Target, a DUF892 domain-containing protein from Alphaproteobacteria: MAIYRLLQNSPLSPEEITILTDAYERTLRALCLVDRNDPITDLIAKKIIELEQRGVREAKQLSALAIQELGVSPP

Starting binder, a 119-residue nanobody: QLQLVESGGGLVQAGGSLRLSCTASGRPDGMGWFRQGPGKEREFVALILWGNGVTYYADSVKGRFTISRDNAKNTLYLQMNSLKSEDTAVYYCAAGRDYIYTGSFFNYWGKGTRVTVSS

Backbone model:
């Protein structure tokens, strides 16, 4: 899974890693994506990490902003 | 139904360039290119999201291929430079629209266009 690979050697705390992985899973659920090998899932993981680096610290907000910035709208 | 029609495939020598096009019958949420070489599984090449133009590339093509789109024409492009024999494949245009009912983003596919890179 792309997000775990991207976080594997990260200096982030366990709490920060939990927030990022929760945001990632929340985003996949919101977009109804079940195929974890779909290339869009890599893009989602990268966007979530980018948003956290910009100071967003809450999983629900990370997910909402990622969807908004990627321009992929759920119904 | 969203229909996708690829064009631009052909025979090209190694080191050469080729531009693929794909026209969609309506507006997608995003589009991409996949390819299948002889005896290989289909693999991802590149994608672009339709609203904001965000792109993502497979490592094997970064720096050599450029994906782009023309929103007004619902047309996807792939500029392929510095072609290698390993790039020989049938290239498929793919699109995402209403993907939530299938669980996969890329849920519409073209018939493919053949690219042959000769040494």
């Amino acid at each position: 899974m792309a997000i775990y690979r991207l976080l594997q050697n990260s200096p982030l705390s366990p709490e920060e890693i939990t927030i990022l992985t929760d945001a990632y899973e929340r985003t996949l659920r919101a977009l109804c994506l079940v195929d974890r090998n779909d290339p869009i899932t890599d893009l989602i993981a990268k966007k979530i990490i980018e948003l956290e680096q910009r100071g967003v610290r809450e999983a629900k907000q990370l997910s909402a902003l990622a969807i908004q910035e990627l321009g992929v709208s759920p119904p | 139904q969203l229909q996708l029609v690829e064009s631009g495939g052909g025979l090209v020598q190694a080191g050469g360039s080729l531009r693929l096009s794909c026209t969609a019958s309506g507006r997608p949420d995003g589009m991409g290119w996949f390819r299948q070489g002889p005896g290989k599984e289909r693999e991802f090449v590149a994608l672009i999201l339709w609203g904001n133009g965000v792109t993502y590339y497979a490592d094997s093509v970064k720096g050599r291929f450029t994906i782009s789109r023309d929103n007004a024409k619902n047309t996807l492009y792939l500029q392929m430079n510095s072609l290698k024999s390993e790039d020989t494949a049938v290239y498929y245009c793919a699109a995402g629209r209403d993907y939530i009912y299938t669980g996969s983003f890329f849920n519409y596919w073209g018939k493919g266009t053949r690219v042959t890179v000769s040494s």

The site pairs a helical surface with neighboring loops. On the helices, binder F34, F44, L47 and F106 gather around target P39, while binder L49 and V54 cover target L43. The binder's third antigen-binding loop, CDR3, meets the target around the loop holding C32, L33 and V34. Numbering is sequential along each chain, not by an antibody scheme.

All structures and outcomes here are computed, and none is measured. Each variant is compared with the parent sequence, the best design so far.

## Variant 1

Is G103I+F106R predicted to bind more tightly than the parent sequence?

Result: No, predicted binding is weaker. In the parent's CDR3, G103 forms backbone hydrogen bonds with target V34 and D35, and F106 rests on target P39. Isoleucine may constrain the loop, and charged arginine may suit the proline poorly. The variant has no reliable pose to confirm either idea.

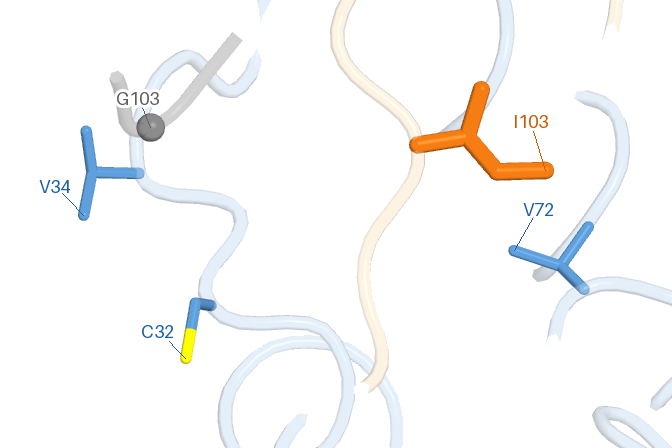
G103I overlaid on the parent's pose near target C32, V34 and V72, with the old residue gray, the new one orange and the target's blue. Throughout, dashed lines are the polar contacts of just the one model drawn; the text follows the consensus of the predictions, so the two can differ.

## Variant 2

Assume Y56R+S104D is introduced. Is binding predicted to drop?

Result: Yes, it is predicted to drop. Binder Y56 hydrogen-bonds to target D42 and lies against K46, while binder S104 only grazes target L33, D35 and D38. Each new charge could meet a like charge, though the variant's placement is uncertain.

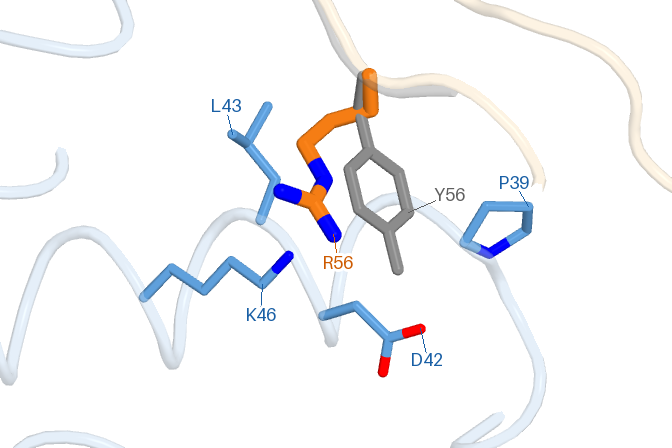
Y56R on the parent's pose, near target D42 and K46.

## Variant 3

Is L49Q+T55D likely to hurt the interaction?

Result: Yes, it is expected to hurt. In the binder's CDR2 region, L49 contacts target L43, L70 and V72, and T55 brushes L43. The new contacts are unresolved, but polar side chains plausibly suit this oily patch less well.

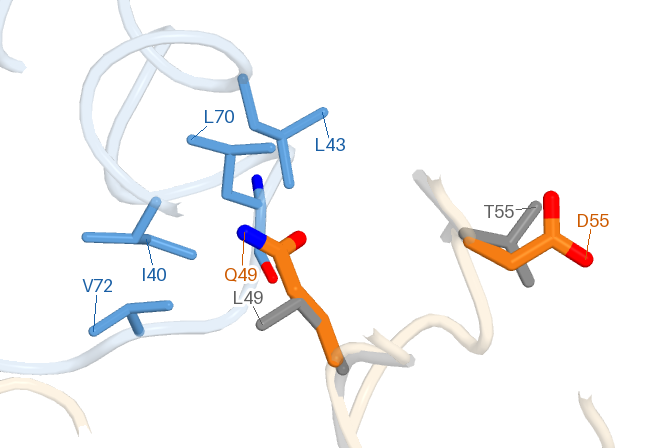
L49Q+T55D on the parent's pose, near target L43, L70 and V72.

## Variant 4

Does L47V+Y56F tighten modelled binding?

Result: No, modelled binding is weaker. Valine shortens a binder side chain that reaches target P39, and phenylalanine lacks the hydroxyl that can bond to target D42. Either loss could matter, and no dependable pose separates them.

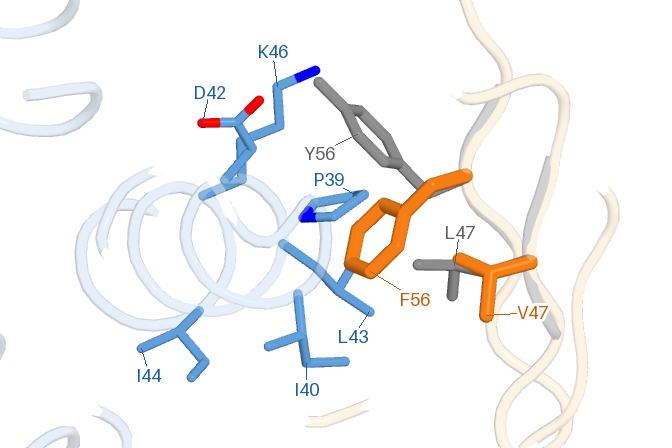
L47V+Y56F on the parent's pose, near target P39, D42 and L43.

## Variant 5

With Y99F+F105I, is binding predicted to fall?

Result: Yes, it is predicted to fall. Binder Y99 leans on target L31 and L33, while binder F105 covers target I40 and bonds through its backbone to D38. Both replacements are hydrophobic, so shape or the lost hydroxyl may matter, although the new arrangement is unclear.

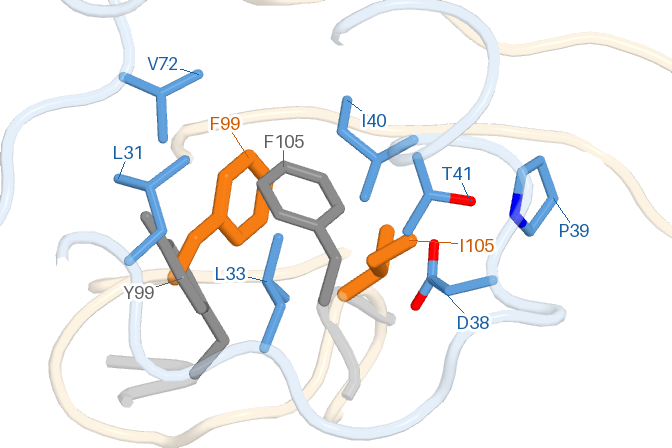
Y99F+F105I on the parent's pose, near target L31, L33 and I40.

## Variant 6

Would L47I+F105Y be expected to harm the interaction?

Result: Yes, the prediction is worse. Isoleucine moves the branch in the side chain facing target P39, and tyrosine adds a hydroxyl to the ring on target I40. These nonpolar contacts may need a close fit, but the modelled pose is too uncertain to say.

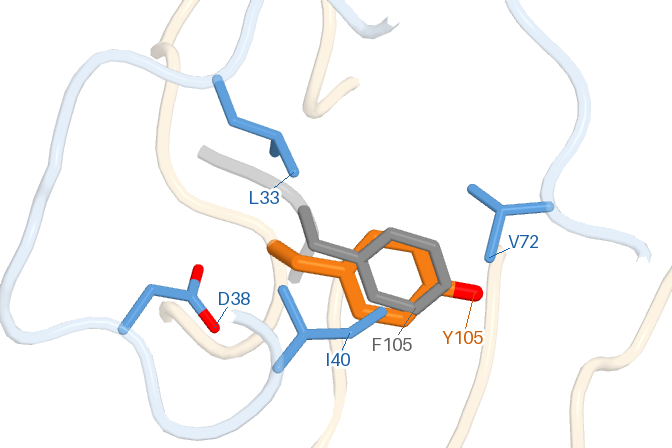
F105Y with target L33, D38, I40 and V72.

## Variant 7

Is Y99V+F105V computed to bind more tightly than the parent sequence?

Result: No, computed binding is weaker. The binder gives up two rings that cover target L31, L33 and I40. No clear pose emerges, but valines probably span less of that surface.

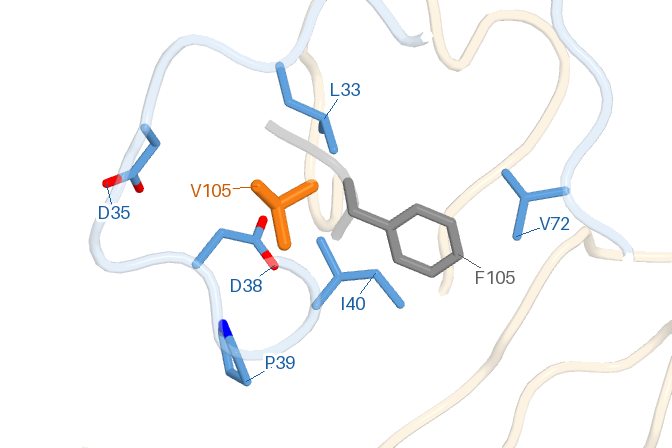
F105V on the parent's pose, near target D38 and I40.

## Variant 8

Suppose Y99V+G103P is introduced. Does predicted binding drop?

Result: Yes, predicted binding drops. Valine removes the ring on target L31 and L33. Proline stiffens the backbone and removes its amide hydrogen where binder G103 bonds to target V34 and D35. Both are plausible costs, unconfirmed by any trustworthy pose.

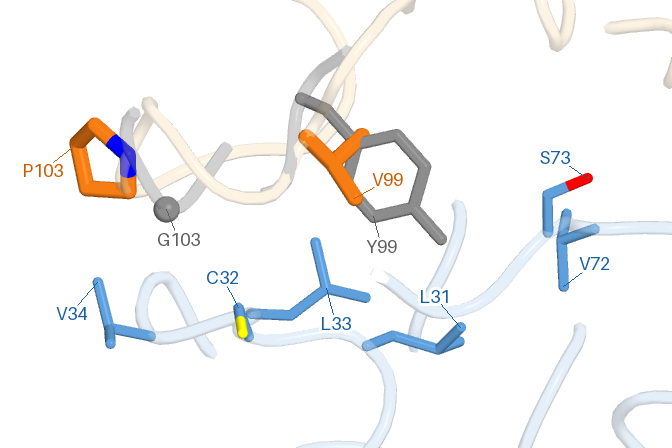
Y99V+G103P with target L31, L33 and V34.

## Variant 9

Is Y56N+F105Q likely to hurt the interaction?

Result: Yes, it is predicted to hurt. Smaller polar amides replace the binder rings lying against target D42, K46 and I40. Their placement is uncertain, but they probably cannot match that packing.

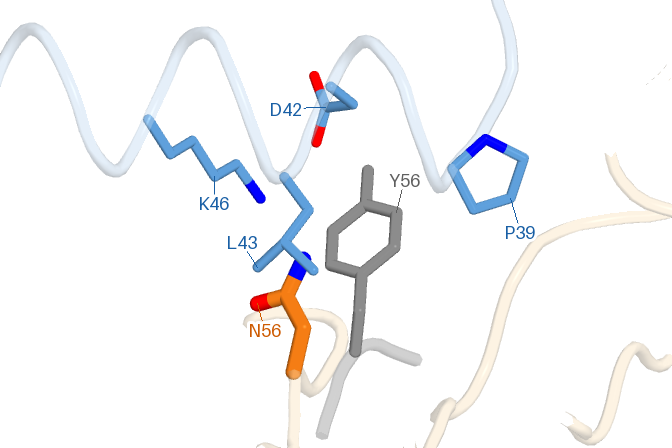
Y56N with target D42, L43 and K46.

## Variant 10

Does L47T+G103V strengthen predicted binding?

Result: No, predicted binding weakens. Threonine offers target P39 less nonpolar surface, and valine may disturb the binder backbone beside target V34 and D35. Without a settled pose, both remain inferences.

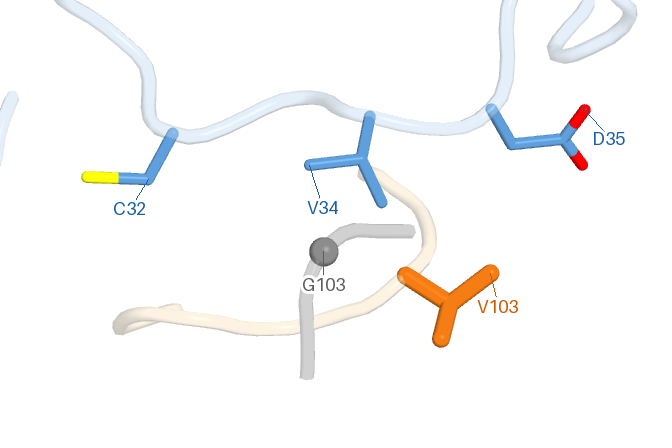
G103V with target C32, V34 and D35.

## Variant 11

Assume Y99D+I100Y is introduced. Is binding expected to decline?

Result: Yes, it is expected to decline, and the starting design remains the parent sequence. Aspartate could put charge beside hydrophobic target L31 and L33, and tyrosine may crowd the spot where binder I100 meets target C32 and P75. The variant cannot be placed reliably.

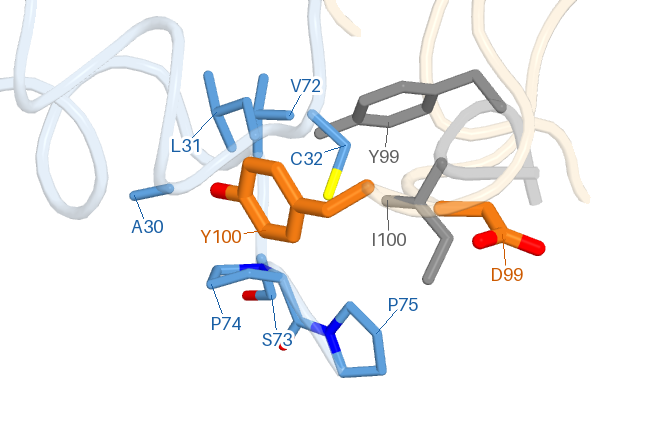
Y99D+I100Y on the parent's pose, near target L31, C32 and P75.

## Variant 12

Would T102G+G103L be likely to harm the interaction?

Result: No, it is predicted to help, and both swaps enter the parent sequence. Binder T102 has no lasting contact, whereas G102 bonds through its backbone to target R36. Binder L103 only grazes R36, giving up the glycine's bonds to target V34 and D35.

Nearby, binder Y99 gains a hydrogen bond to the target L31 backbone and replaces binder I100 against target P75, while binder Y101 gains contact with target C32. Glycine at 102 may let CDR3 resettle, but neither swap is tested alone.

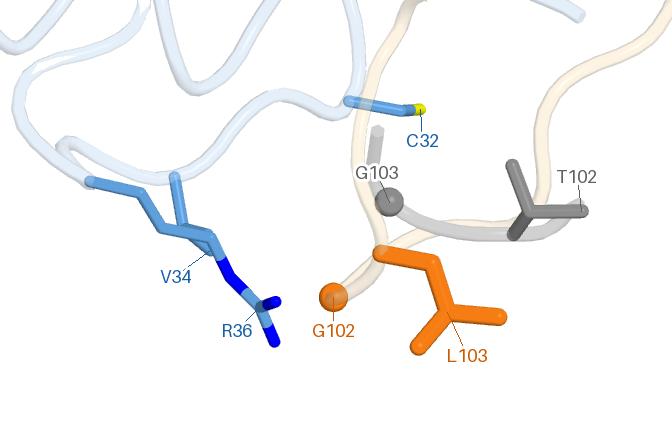
T102G+G103L with target C32, V34 and R36.

## Variant 13

Is Y99D+Y101E predicted to bind more tightly than the parent sequence?

Result: No, predicted binding is far weaker. Binder Y99 bonds to target L31 and touches L33 and P75, while binder Y101 covers target C32 and V34. The variant finds no convincing pose, and two acids probably make poor partners for this largely nonpolar surface.

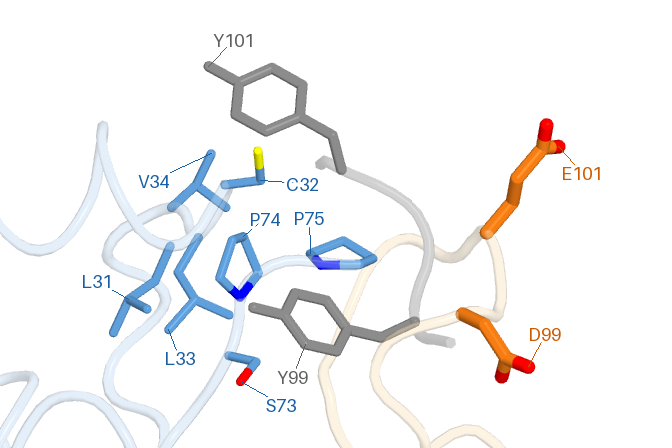
Y99D+Y101E on the parent's pose, near target L31, V34 and P75.

## Variant 14

With Y56E+F106S, is binding predicted to drop?

Result: Yes, it is predicted to drop sharply. Binder Y56 spans target P39, D42, L43 and K46 and bonds to D42, which glutamate may repel. Serine removes the binder ring at 106 from target P39. Where the new side chains sit is unresolved.

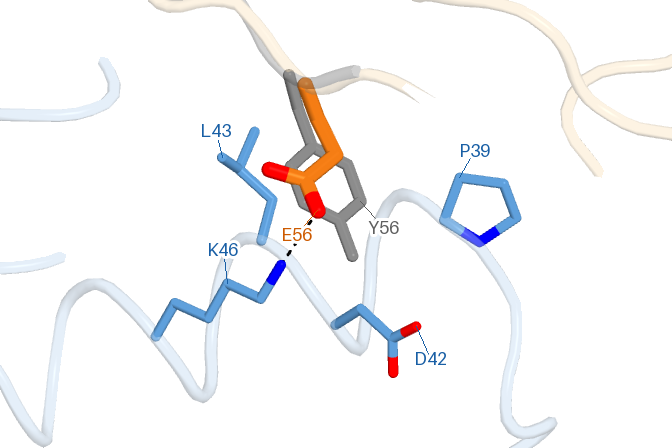
Y56E with target P39, D42, L43 and K46.

## Variant 15

Is L103G+S104G likely to hurt the interaction?

Result: No, it is predicted to help greatly, and both swaps are carried forward. Binder position 103, glycine again, trades a faint contact with target R36 for one with C32. Position 104 goes from brushing target R36 and D38 to brushing L33 and D38. These light touches hardly explain the gain.

Elsewhere, binder D29 now meets target V72 and bonds to the S73 backbone, and binder Y99 also reaches S73. Binder L49 leaves target V72, and binder Y56 leaves target K46, which also loses a like-charged neighbor, binder K62. Three consecutive glycines may permit a turn that seats the whole binder better.

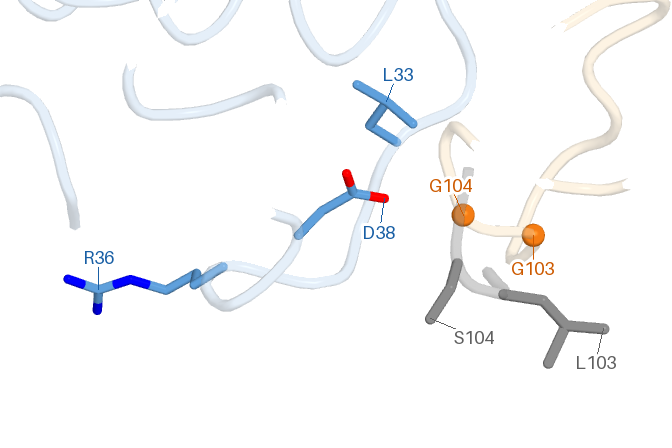
L103G+S104G with target L33, R36 and D38.

## Variant 16

Does G102I+F105R tighten modelled binding?

Result: No, modelled binding is far weaker. In the parent, G102 pairs backbone to backbone with target C32, and F105 lies on target I40 and V72 while its backbone bonds to D38. Isoleucine may resist the turn, and arginine may bring charge into a hydrophobic patch, though no reliable pose shows this.

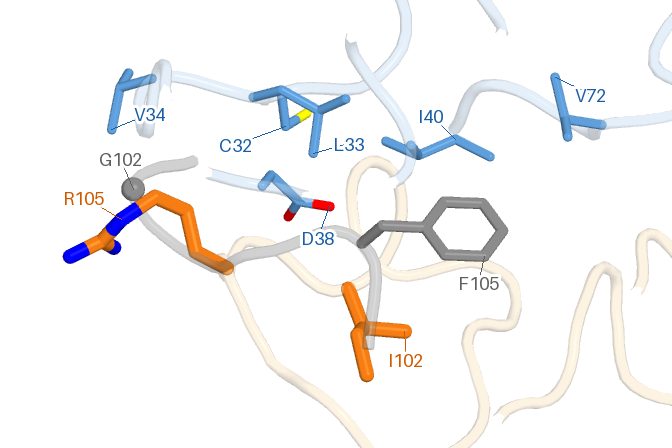
G102I+F105R on the parent's pose, near target C32, I40 and V72.

## Which design ranks highest?

Variant 15 does, with predicted binding far better than the starting design's. Its net change is T102G+S104G.

Final sequence: QLQLVESGGGLVQAGGSLRLSCTASGRPDGMGWFRQGPGKEREFVALILWGNGVTYYADSVKGRFTISRDNAKNTLYLQMNSLKSEDTAVYYCAAGRDYIYGGGFFNYWGKGTRVTVSS

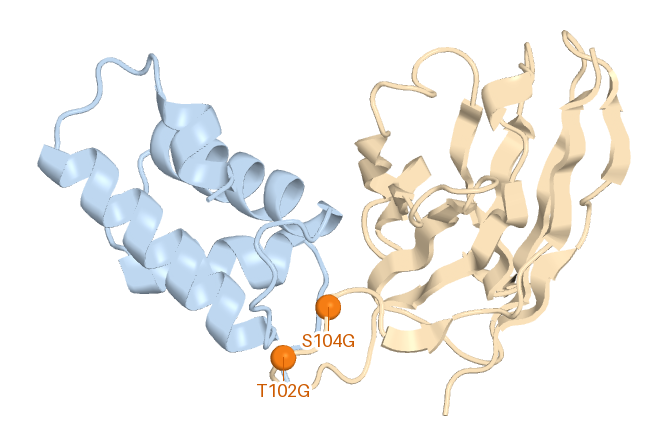
The final complex, with the target pale blue, the binder pale orange and the changes T102G+S104G as orange spheres.

## What does this target want from a binder?

On the helices, the predictions favor hydrophobic cover: binder F34, F44 and L47 around target P39, binder L49 and V54 on target L43, and binder F105 on target I40 and the nearby loop residue V72. Hydrogen bonds add to this, from binder Y56 to target D42, N52 to the target E69 backbone, and D29 to the target S73 backbone.

Against the target's loops, they favor tyrosines at binder 99 and 101, followed by glycines at 102 to 104, with G102 bonding to the backbone of target C32.

They disfavor variants that shrink or charge the aromatic positions 56, 99 and 105, and even conservative pairs involving them lose ground. Bulk at 102 or 103 usually accompanies weaker predicted binding, although leucine at 103 is tolerated alongside G102. Because every variant carries two swaps, each single-position preference is an inference.